Client: What surface does this nanobody cover on its target, a recombinase from Kordia?

Target sequence: MITKKQHEKLKSILGYHYANDVLKILKTRGITNRKGTAYGKSMIRNVYNGLNENKKIEAAIFDLCAQKLKEKEEETNRRNKMLGIESNTDTLNQNN

Starting binder: QVQLQESGGGLVQAGGSLRLSCAASGRIINYGTMGWYRQAPGKEREFVATISFLFPDNYADSVKGRFTISRDNAKNTVYLQMNSLKPEDTAVYYCAAAWSVGPGGGPLPPGKYDYWGQGTQVTVSS

A model of the two together, with the target as the first chain:
Amino acid sequence: MITKKQHEKLKSILGYHYANDVLKILKTRGITNRKGTAYGKSMIRNVYNGLNENKKIEAAIFDLCAQKLKEKEEETNRRNKMLGIESNTDTLNQNN
Amino acid sequence: QVQLQESGGGLVQAGGSLRLSCAASGRIINYGTMGWYRQAPGKEREFVATISFLFPDNYADSVKGRFTISRDNAKNTVYLQMNSLKPEDTAVYYCAAAWSVGPGGGPLPPGKYDYWGQGTQVTVSS
Repeated sequence: MITKKQHEKLKSILGYHYANDVLKILKTRGITNRKGTAYGKSMIRNVYNGLNENKKIEAAIFDLCAQKLKEKEEETNRRNKMLGIESNTDTLNQNN
Repeated sequence: QVQLQESGGGLVQAGGSLRLSCAASGRIINYGTMGWYRQAPGKEREFVATISFLFPDNYADSVKGRFTISRDNAKNTVYLQMNSLKPEDTAVYYCAAAWSVGPGGGPLPPGKYDYWGQGTQVTVSS
């Protein structure tokens, strides 16, 4: 079950508009409810808020968070490279 | 792109201490899974410790109570404090980073890490 501390961290990254992205991940993974159909958004929200436990939905939420962070980092790197800005992400890649 | 650079390896007597450092850039050090692995000659690479955004630190049983993983977000660095070193701890130590988290904060399979460092040699003499 997602803890209160975990939820605070997830909310700082995913905010309030995560349910459709989580459902897309679940569909790609072939994950369904007991009836063999897609989960509803209310189940996604309940798991996200720590009101229900569902390990497969939780894993999808964590992976969505990781995807958003990776995308933001790649965008920052692309922007800095295009503008010739030295950044913390590039200091380890500098010539000797 | 993220690169990982280990430092702090060396030769130390049994019972001694070393602190390894892994410098990494970007959000991966703060929001990803950072891990330490080690490989002795003729052996497979083995898990040592992880630190992650969402879960408590995790350790291999062989190092629990002796090794401590930590991070300094301001310095973009993950540390492995190694105390009470034994000759069996002799290995090349690798830092690894992934955007994903393992089940319950445990180790990821080696193929799931996005980045690996070059390794630093730790030699513990008796």

Consultant: A mostly helical one. Binder F53, L54, F55 and V101 cover target K9, L10 and F62, while binder Y31, W99 and R27 reach I13 and the stretch from L69 to E73. The binder's framework also meets the target's tail. All structures and binding outcomes here are computed, not measured. Each design is ranked against the best so far, the working design.

Client: Would G to S at position 26 make it bind any differently from the start?

Consultant: Yes, more weakly, by prediction. Binder G26 only grazes target E73, and the serine version has no reliable pose. Glycine may allow a backbone shape that the CDR1 loop needs.

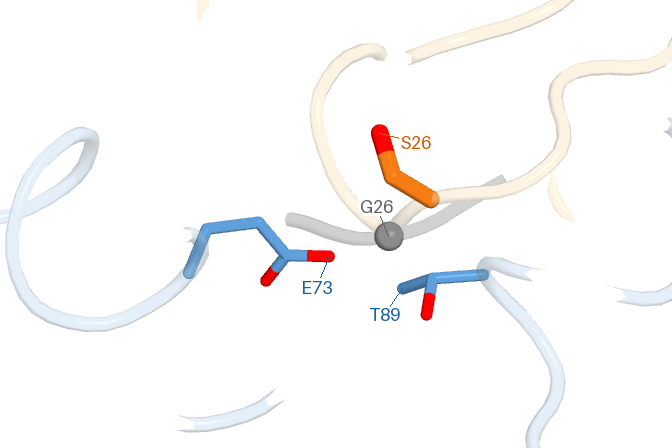
G to S at position 26 on the earlier pose, with the old residue gray, the new one orange, and target E73 and T89 blue. The close-ups each come from a single predicted structure, whose polar contacts are dashed; a bond that most other predictions lack is treated as absent in the text.

Client: Does W to M at position 99 make a weaker binder?

Consultant: Yes, predicted binding is far weaker. Binder W99, in CDR3, lies against target L69, K70 and E73, whereas methionine leaves the placement uncertain. A flexible chain probably cannot cover the surface that a broad ring does.

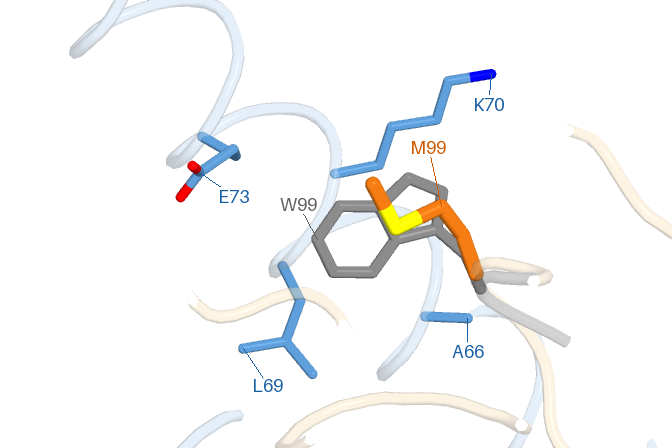
W to M at position 99 on the earlier pose, with target L69, K70 and E73.

Client: Would W to V at position 99 be a step backward?

Consultant: Yes, modelled binding worsens, again without a dependable pose. Valine is hydrophobic but likely too short to span target L69, K70 and E73 as tryptophan does.

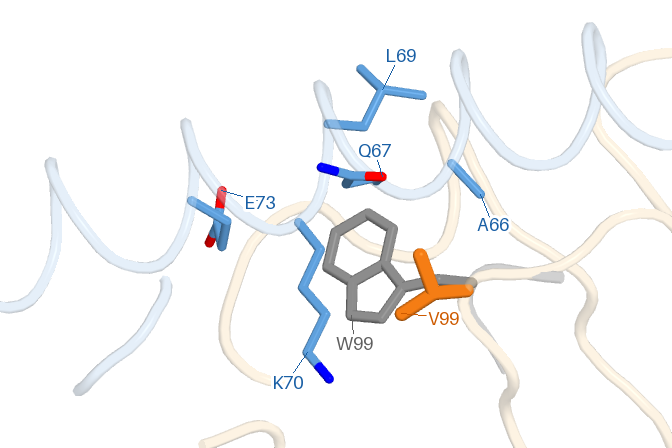
W to V at position 99 on the earlier pose, with target L69, K70 and E73.

Client: Tell me whether binding rises after V to F at position 101.

Consultant: Yes, it is predicted to rise. In CDR3, valine touches target F62; phenylalanine keeps that contact and reaches A66 too. The larger ring seems to cover this nonpolar patch more fully. F101 enters the working design.

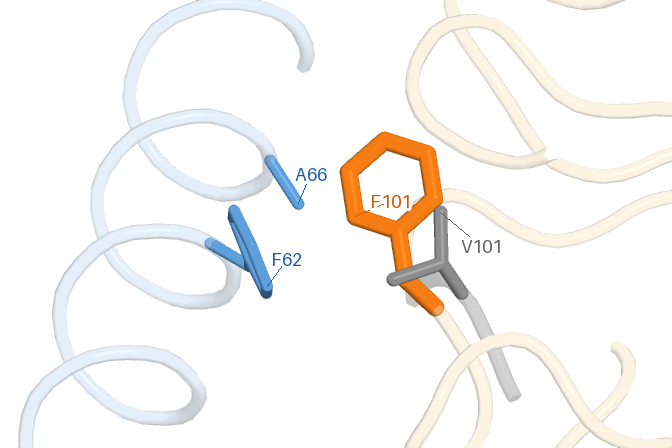
V to F at position 101, with target F62 and A66.

Client: Is W to Y at position 99 predicted to improve on the working design?

Consultant: No, they are roughly equal, so W99 stays. Tyrosine keeps target L69 and K70 and trades E73 for A66. The binder shifts, its N30 hydrogen-bonding to target E73 and its F53 and F101 reaching C65, while some CDR1 packing disappears. Another aromatic ring apparently serves here.

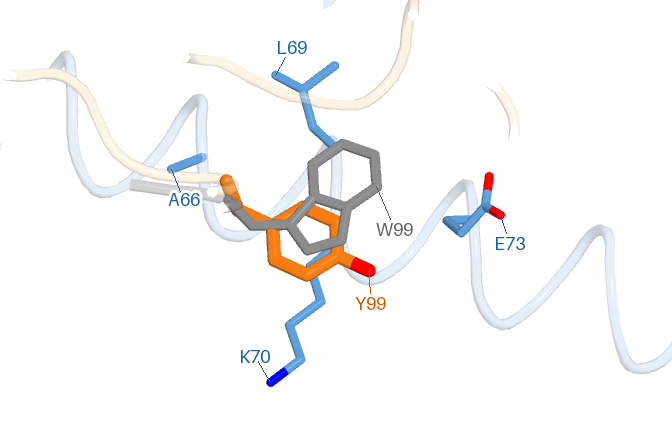
W to Y at position 99, with target A66, L69, K70 and E73.

Client: Is R to Y at position 27 likely to make the binder stickier?

Consultant: No, it is expected to be less sticky. Binder R27 rests against target E73, near the like charge of K72. Tyrosine removes that repulsion and keeps the backbone hydrogen bond to E73, but leans on K72 instead. A positive charge beside E73 may be worth more.

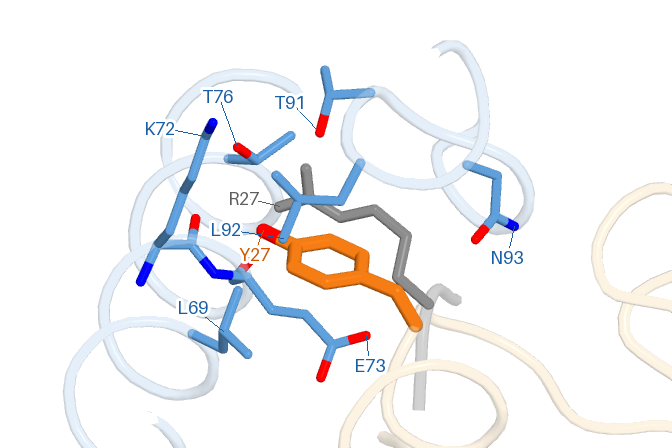
R to Y at position 27, with target K72, E73 and T76.

Client: Would F to L at position 53 change binding?

Consultant: Yes, the prediction is weaker binding. Binder F53, in CDR2, contacts target K9, I13 and L69, with a backbone hydrogen bond to K9; leucine makes no lasting contact. The binder moves, gaining CDR3 hydrogen bonds to target D63 while its L54 and F55 leave target L10 and F62, seemingly a poor trade.

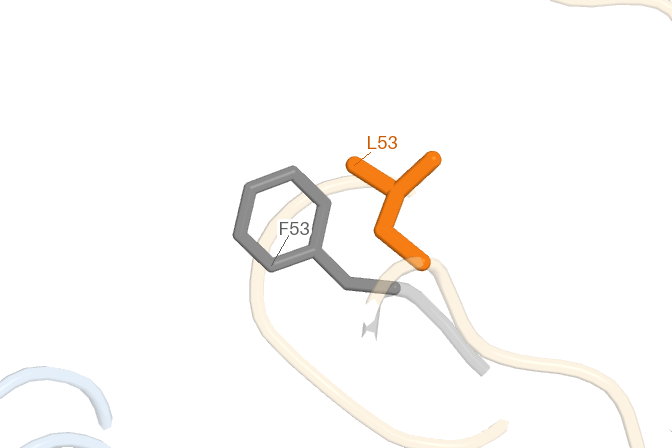
F to L at position 53, with the old binder laid onto the new pose.

Client: Does R to E at position 27 weaken the binder?

Consultant: Yes, it is computed to be weaker. The backbone hydrogen bond to target E73 survives, but the packing against it goes. As with tyrosine, losing the positive charge may matter, and glutamate could also repel E73.

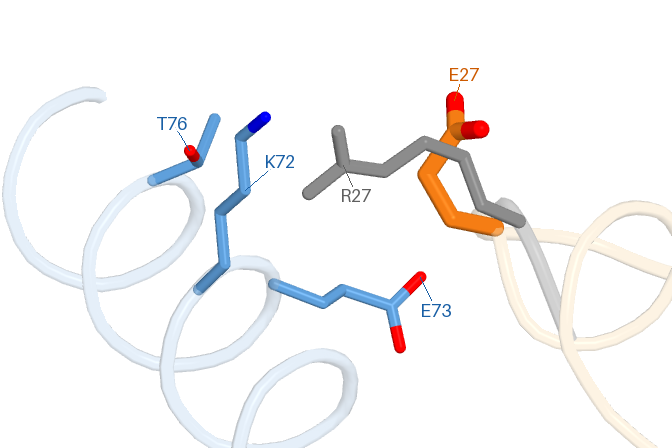
R to E at position 27, with target K72, E73 and T76.

Client: Would Y to F at position 31 set the binder back?

Consultant: No, it is a predicted step forward, and F31 joins F101 in the working design. Tyrosine touches target L69, while phenylalanine has no persistent contact. Elsewhere, binder N30 gains a hydrogen bond to target E73, and binder F53 reaches C65, so removing the hydroxyl may help indirectly.

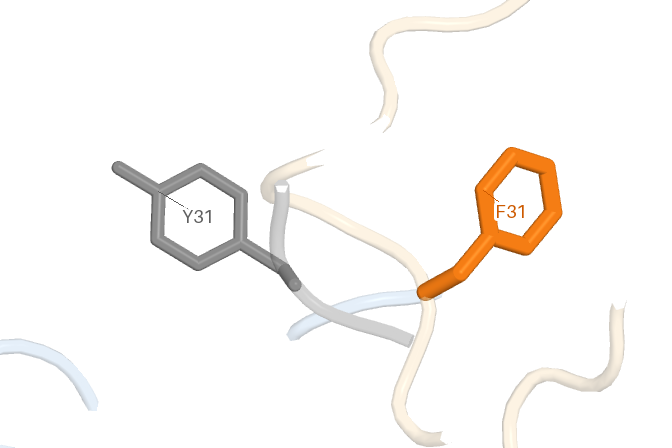
Y to F at position 31, with the old binder laid onto the new pose.

Client: In this working design, does binding rise after W to M at position 99?

Consultant: No, predicted binding falls sharply. Methionine holds target K70 but gives up L69 and E73, supporting the idea that this position needs a broad ring.

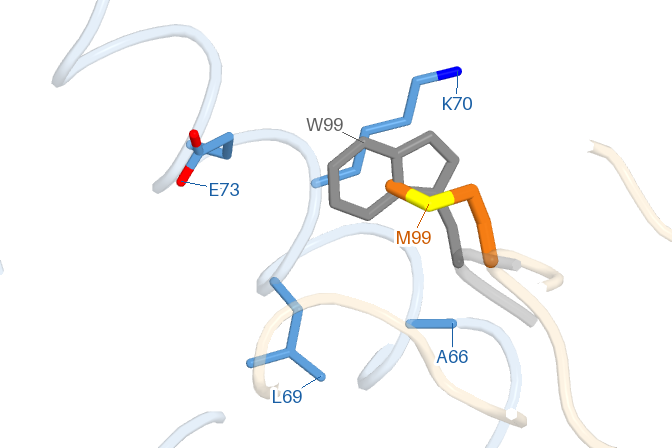
W to M at position 99, with target A66, L69, K70 and E73.

Client: With F31 in place, is F to L at position 53 a predicted improvement?

Consultant: No, it is about equal, and F53 stays. Leucine retains target L69 but loses K9, I13 and C65, while binder F101 moves from target A66 to C65. The cost of this replacement seems to depend on the surrounding residues.

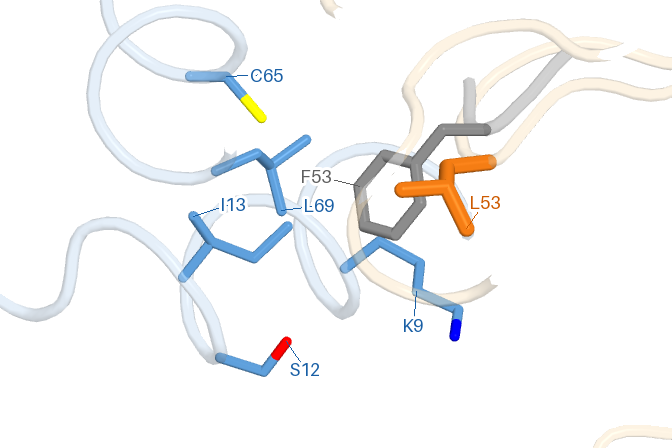
F to L at position 53, with target K9, I13, C65 and L69.

Client: Is G to H at position 32 likely to make it stickier?

Consultant: No, far less sticky, by prediction. Binder G32 just brushes target L69, and with histidine no trustworthy pose emerges. There may be no room for a bulky side chain.

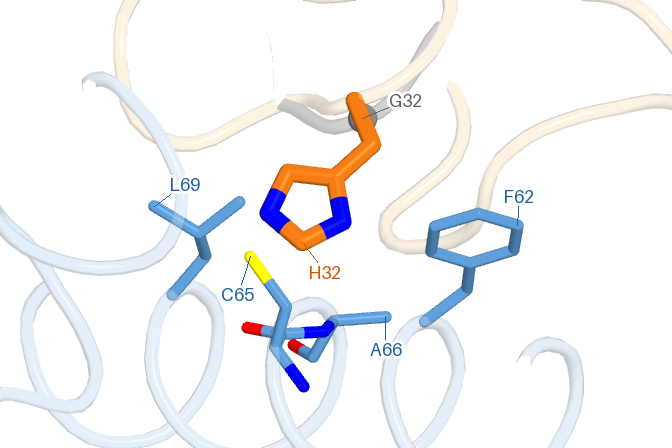
G to H at position 32 on the earlier pose, with target F62, C65, A66 and L69.

Client: Would F to D at position 53 leave it binding any differently?

Consultant: Yes, far more weakly in the model. Phenylalanine sits among target K9, I13, C65 and L69, while the aspartate version cannot be placed with confidence. Even with K9 nearby, burying a charge on this largely nonpolar surface is probably costly.

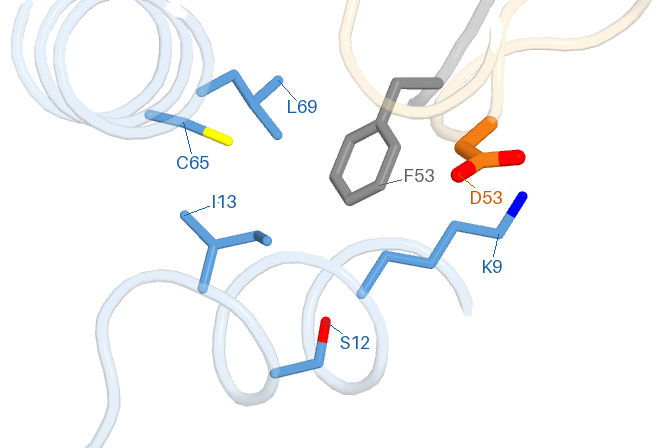
F to D at position 53 on the earlier pose, with target K9, I13, C65 and L69.

Client: Does F to N at position 31 make a weaker binder?

Consultant: Yes, much weaker, by prediction. Asparagine touches target L69, where phenylalanine has no stable contact. But the pose changes: binder L54 meets target K9, and binder N30 loses its hydrogen bond to E73. The ring may matter chiefly for shaping the loop.

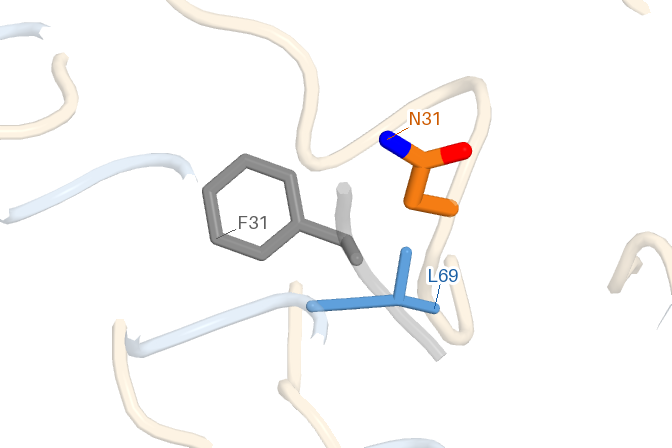
F to N at position 31, with target L69.

Client: Would I to A at position 28 be a step backward?

Consultant: No, a large predicted step forward, so A28 is kept alongside F31 and F101. Neither side chain holds the target steadily. The binder resettles, bringing its I29 against target E73 and its F101 against C65, although its R27, N30 and F53 lose hydrogen bonds. Less bulk may let the loop seat better, but the contacts alone do not explain so large a gain.

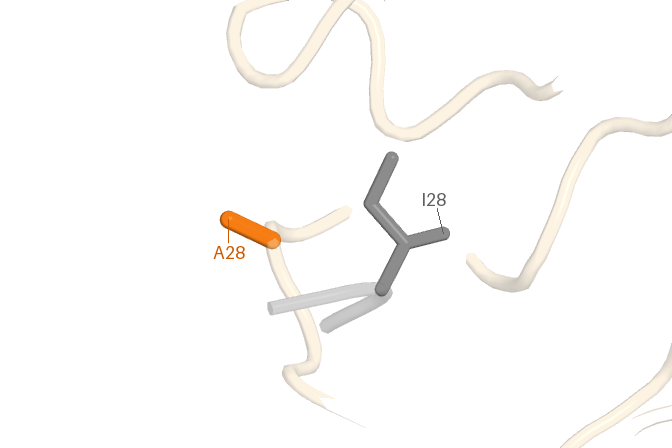
I to A at position 28, with the old binder laid onto the new pose.

Client: Tell me whether binding rises after I to N at position 29.

Consultant: No, computed binding falls. Isoleucine presses against target E73, which asparagine hardly reaches. Binder R27 loses its salt bridge to E73, and binder F101 leaves C65. New contacts from binder V2 and F53 apparently do not compensate.

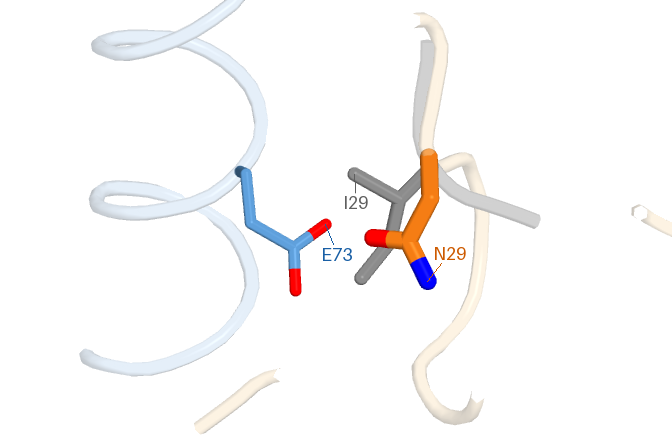
I to N at position 29, with target E73.

Client: Is L to A at position 54 predicted to be an improvement?

Consultant: No, a step backward. Leucine nestles against target L10 and F62, whereas alanine only skims Q6, K9 and F62. Binder F55 picks up target Q6, but binder F53 loses L69. Alanine is probably too small for this hydrophobic spot.

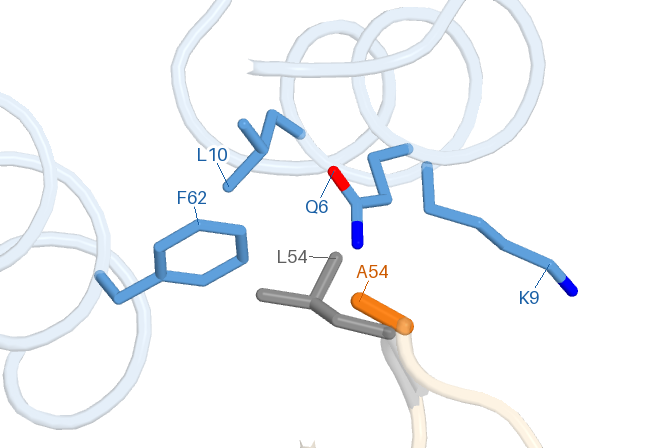
L to A at position 54, with target Q6, K9, L10 and F62.

Client: Is F to Y at position 53 likely to make the binder stickier?

Consultant: No, it is expected to be far less sticky. Tyrosine keeps the ring's contacts and adds hydrogen bonds to target S12 and the backbone of K9, while binder R27 loses its salt bridge to E73. That hardly explains the size of the drop; perhaps stripping water from the hydroxyl costs more than its bonds repay.

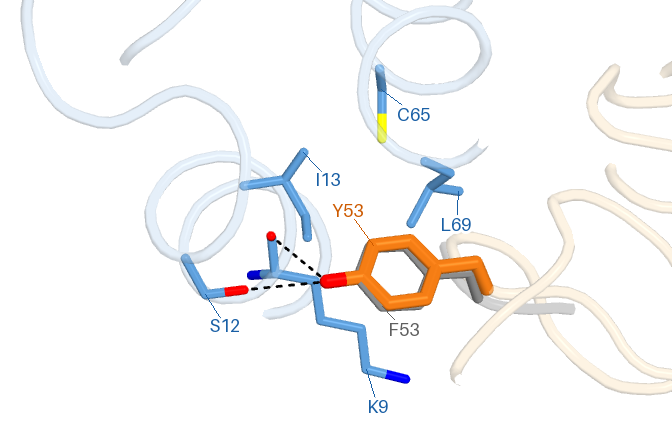
F to Y at position 53, with target K9, S12, I13, C65 and L69.

Client: Would F to R at position 55 change how it binds?

Consultant: Yes, modelled binding is far weaker. Both residues lie against target F62; binder L54 gains target Q6, and binder F53 loses L69. A charged side chain is presumably a poorer partner for F62 than another aromatic ring.

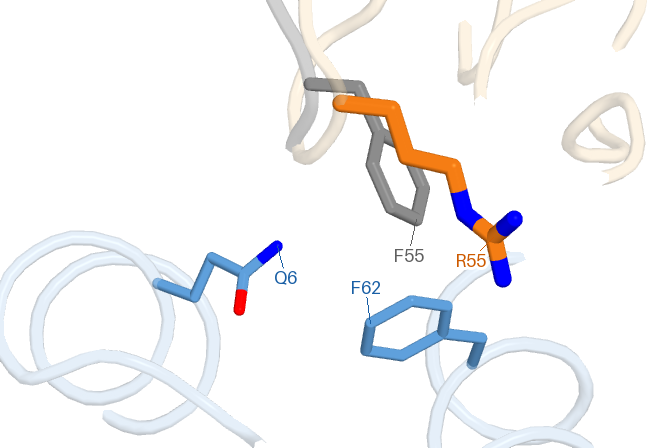
F to R at position 55, with target Q6 and F62.

Client: Which design ranks highest overall?

Consultant: The one combining I to A at position 28, Y to F at position 31 and V to F at position 101. It is predicted to bind far better than the start, with a confidently modelled interface.

Final binder: QVQLQESGGGLVQAGGSLRLSCAASGRAINFGTMGWYRQAPGKEREFVATISFLFPDNYADSVKGRFTISRDNAKNTVYLQMNSLKPEDTAVYYCAAAWSFGPGGGPLPPGKYDYWGQGTQVTVSS

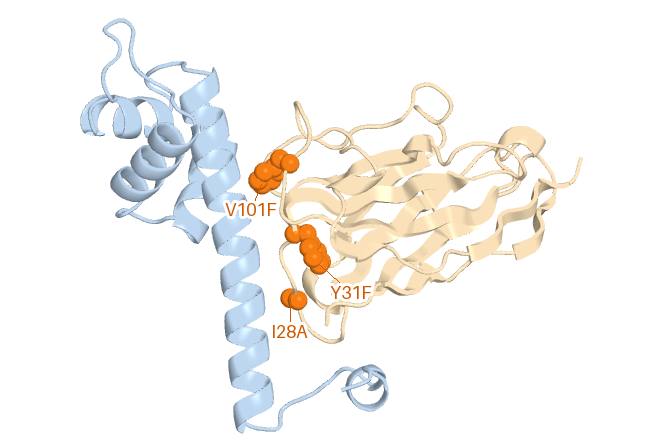
The whole final complex, with the target pale blue, the binder pale orange and the side chains that differ from the start as orange spheres.

Client: What does this target want from a binder?

Consultant: The predictions favor hydrophobic cover for its helices. That means binder F53 against target K9, I13, C65 and L69; binder L54 against L10 and F62; binder F55 against F62; and binder F101 across F62, C65 and A66. Binder position 99 does best with a broad aromatic, tryptophan or tyrosine, over target L69 and K70. At target E73, they favor a salt bridge from binder R27 and packing from binder I29.

Behind those contacts, they prefer a small alanine at binder position 28, phenylalanine at 31 and glycines at 26 and 32, probably for loop shape and fit. They argue against a charge or hydroxyl at 53, arginine at 55, asparagine at 29 or 31, shrinking 54, and losing the ring at 99 or the arginine at 27. Added hydrogen bonds alone are no sign of stronger predicted binding here.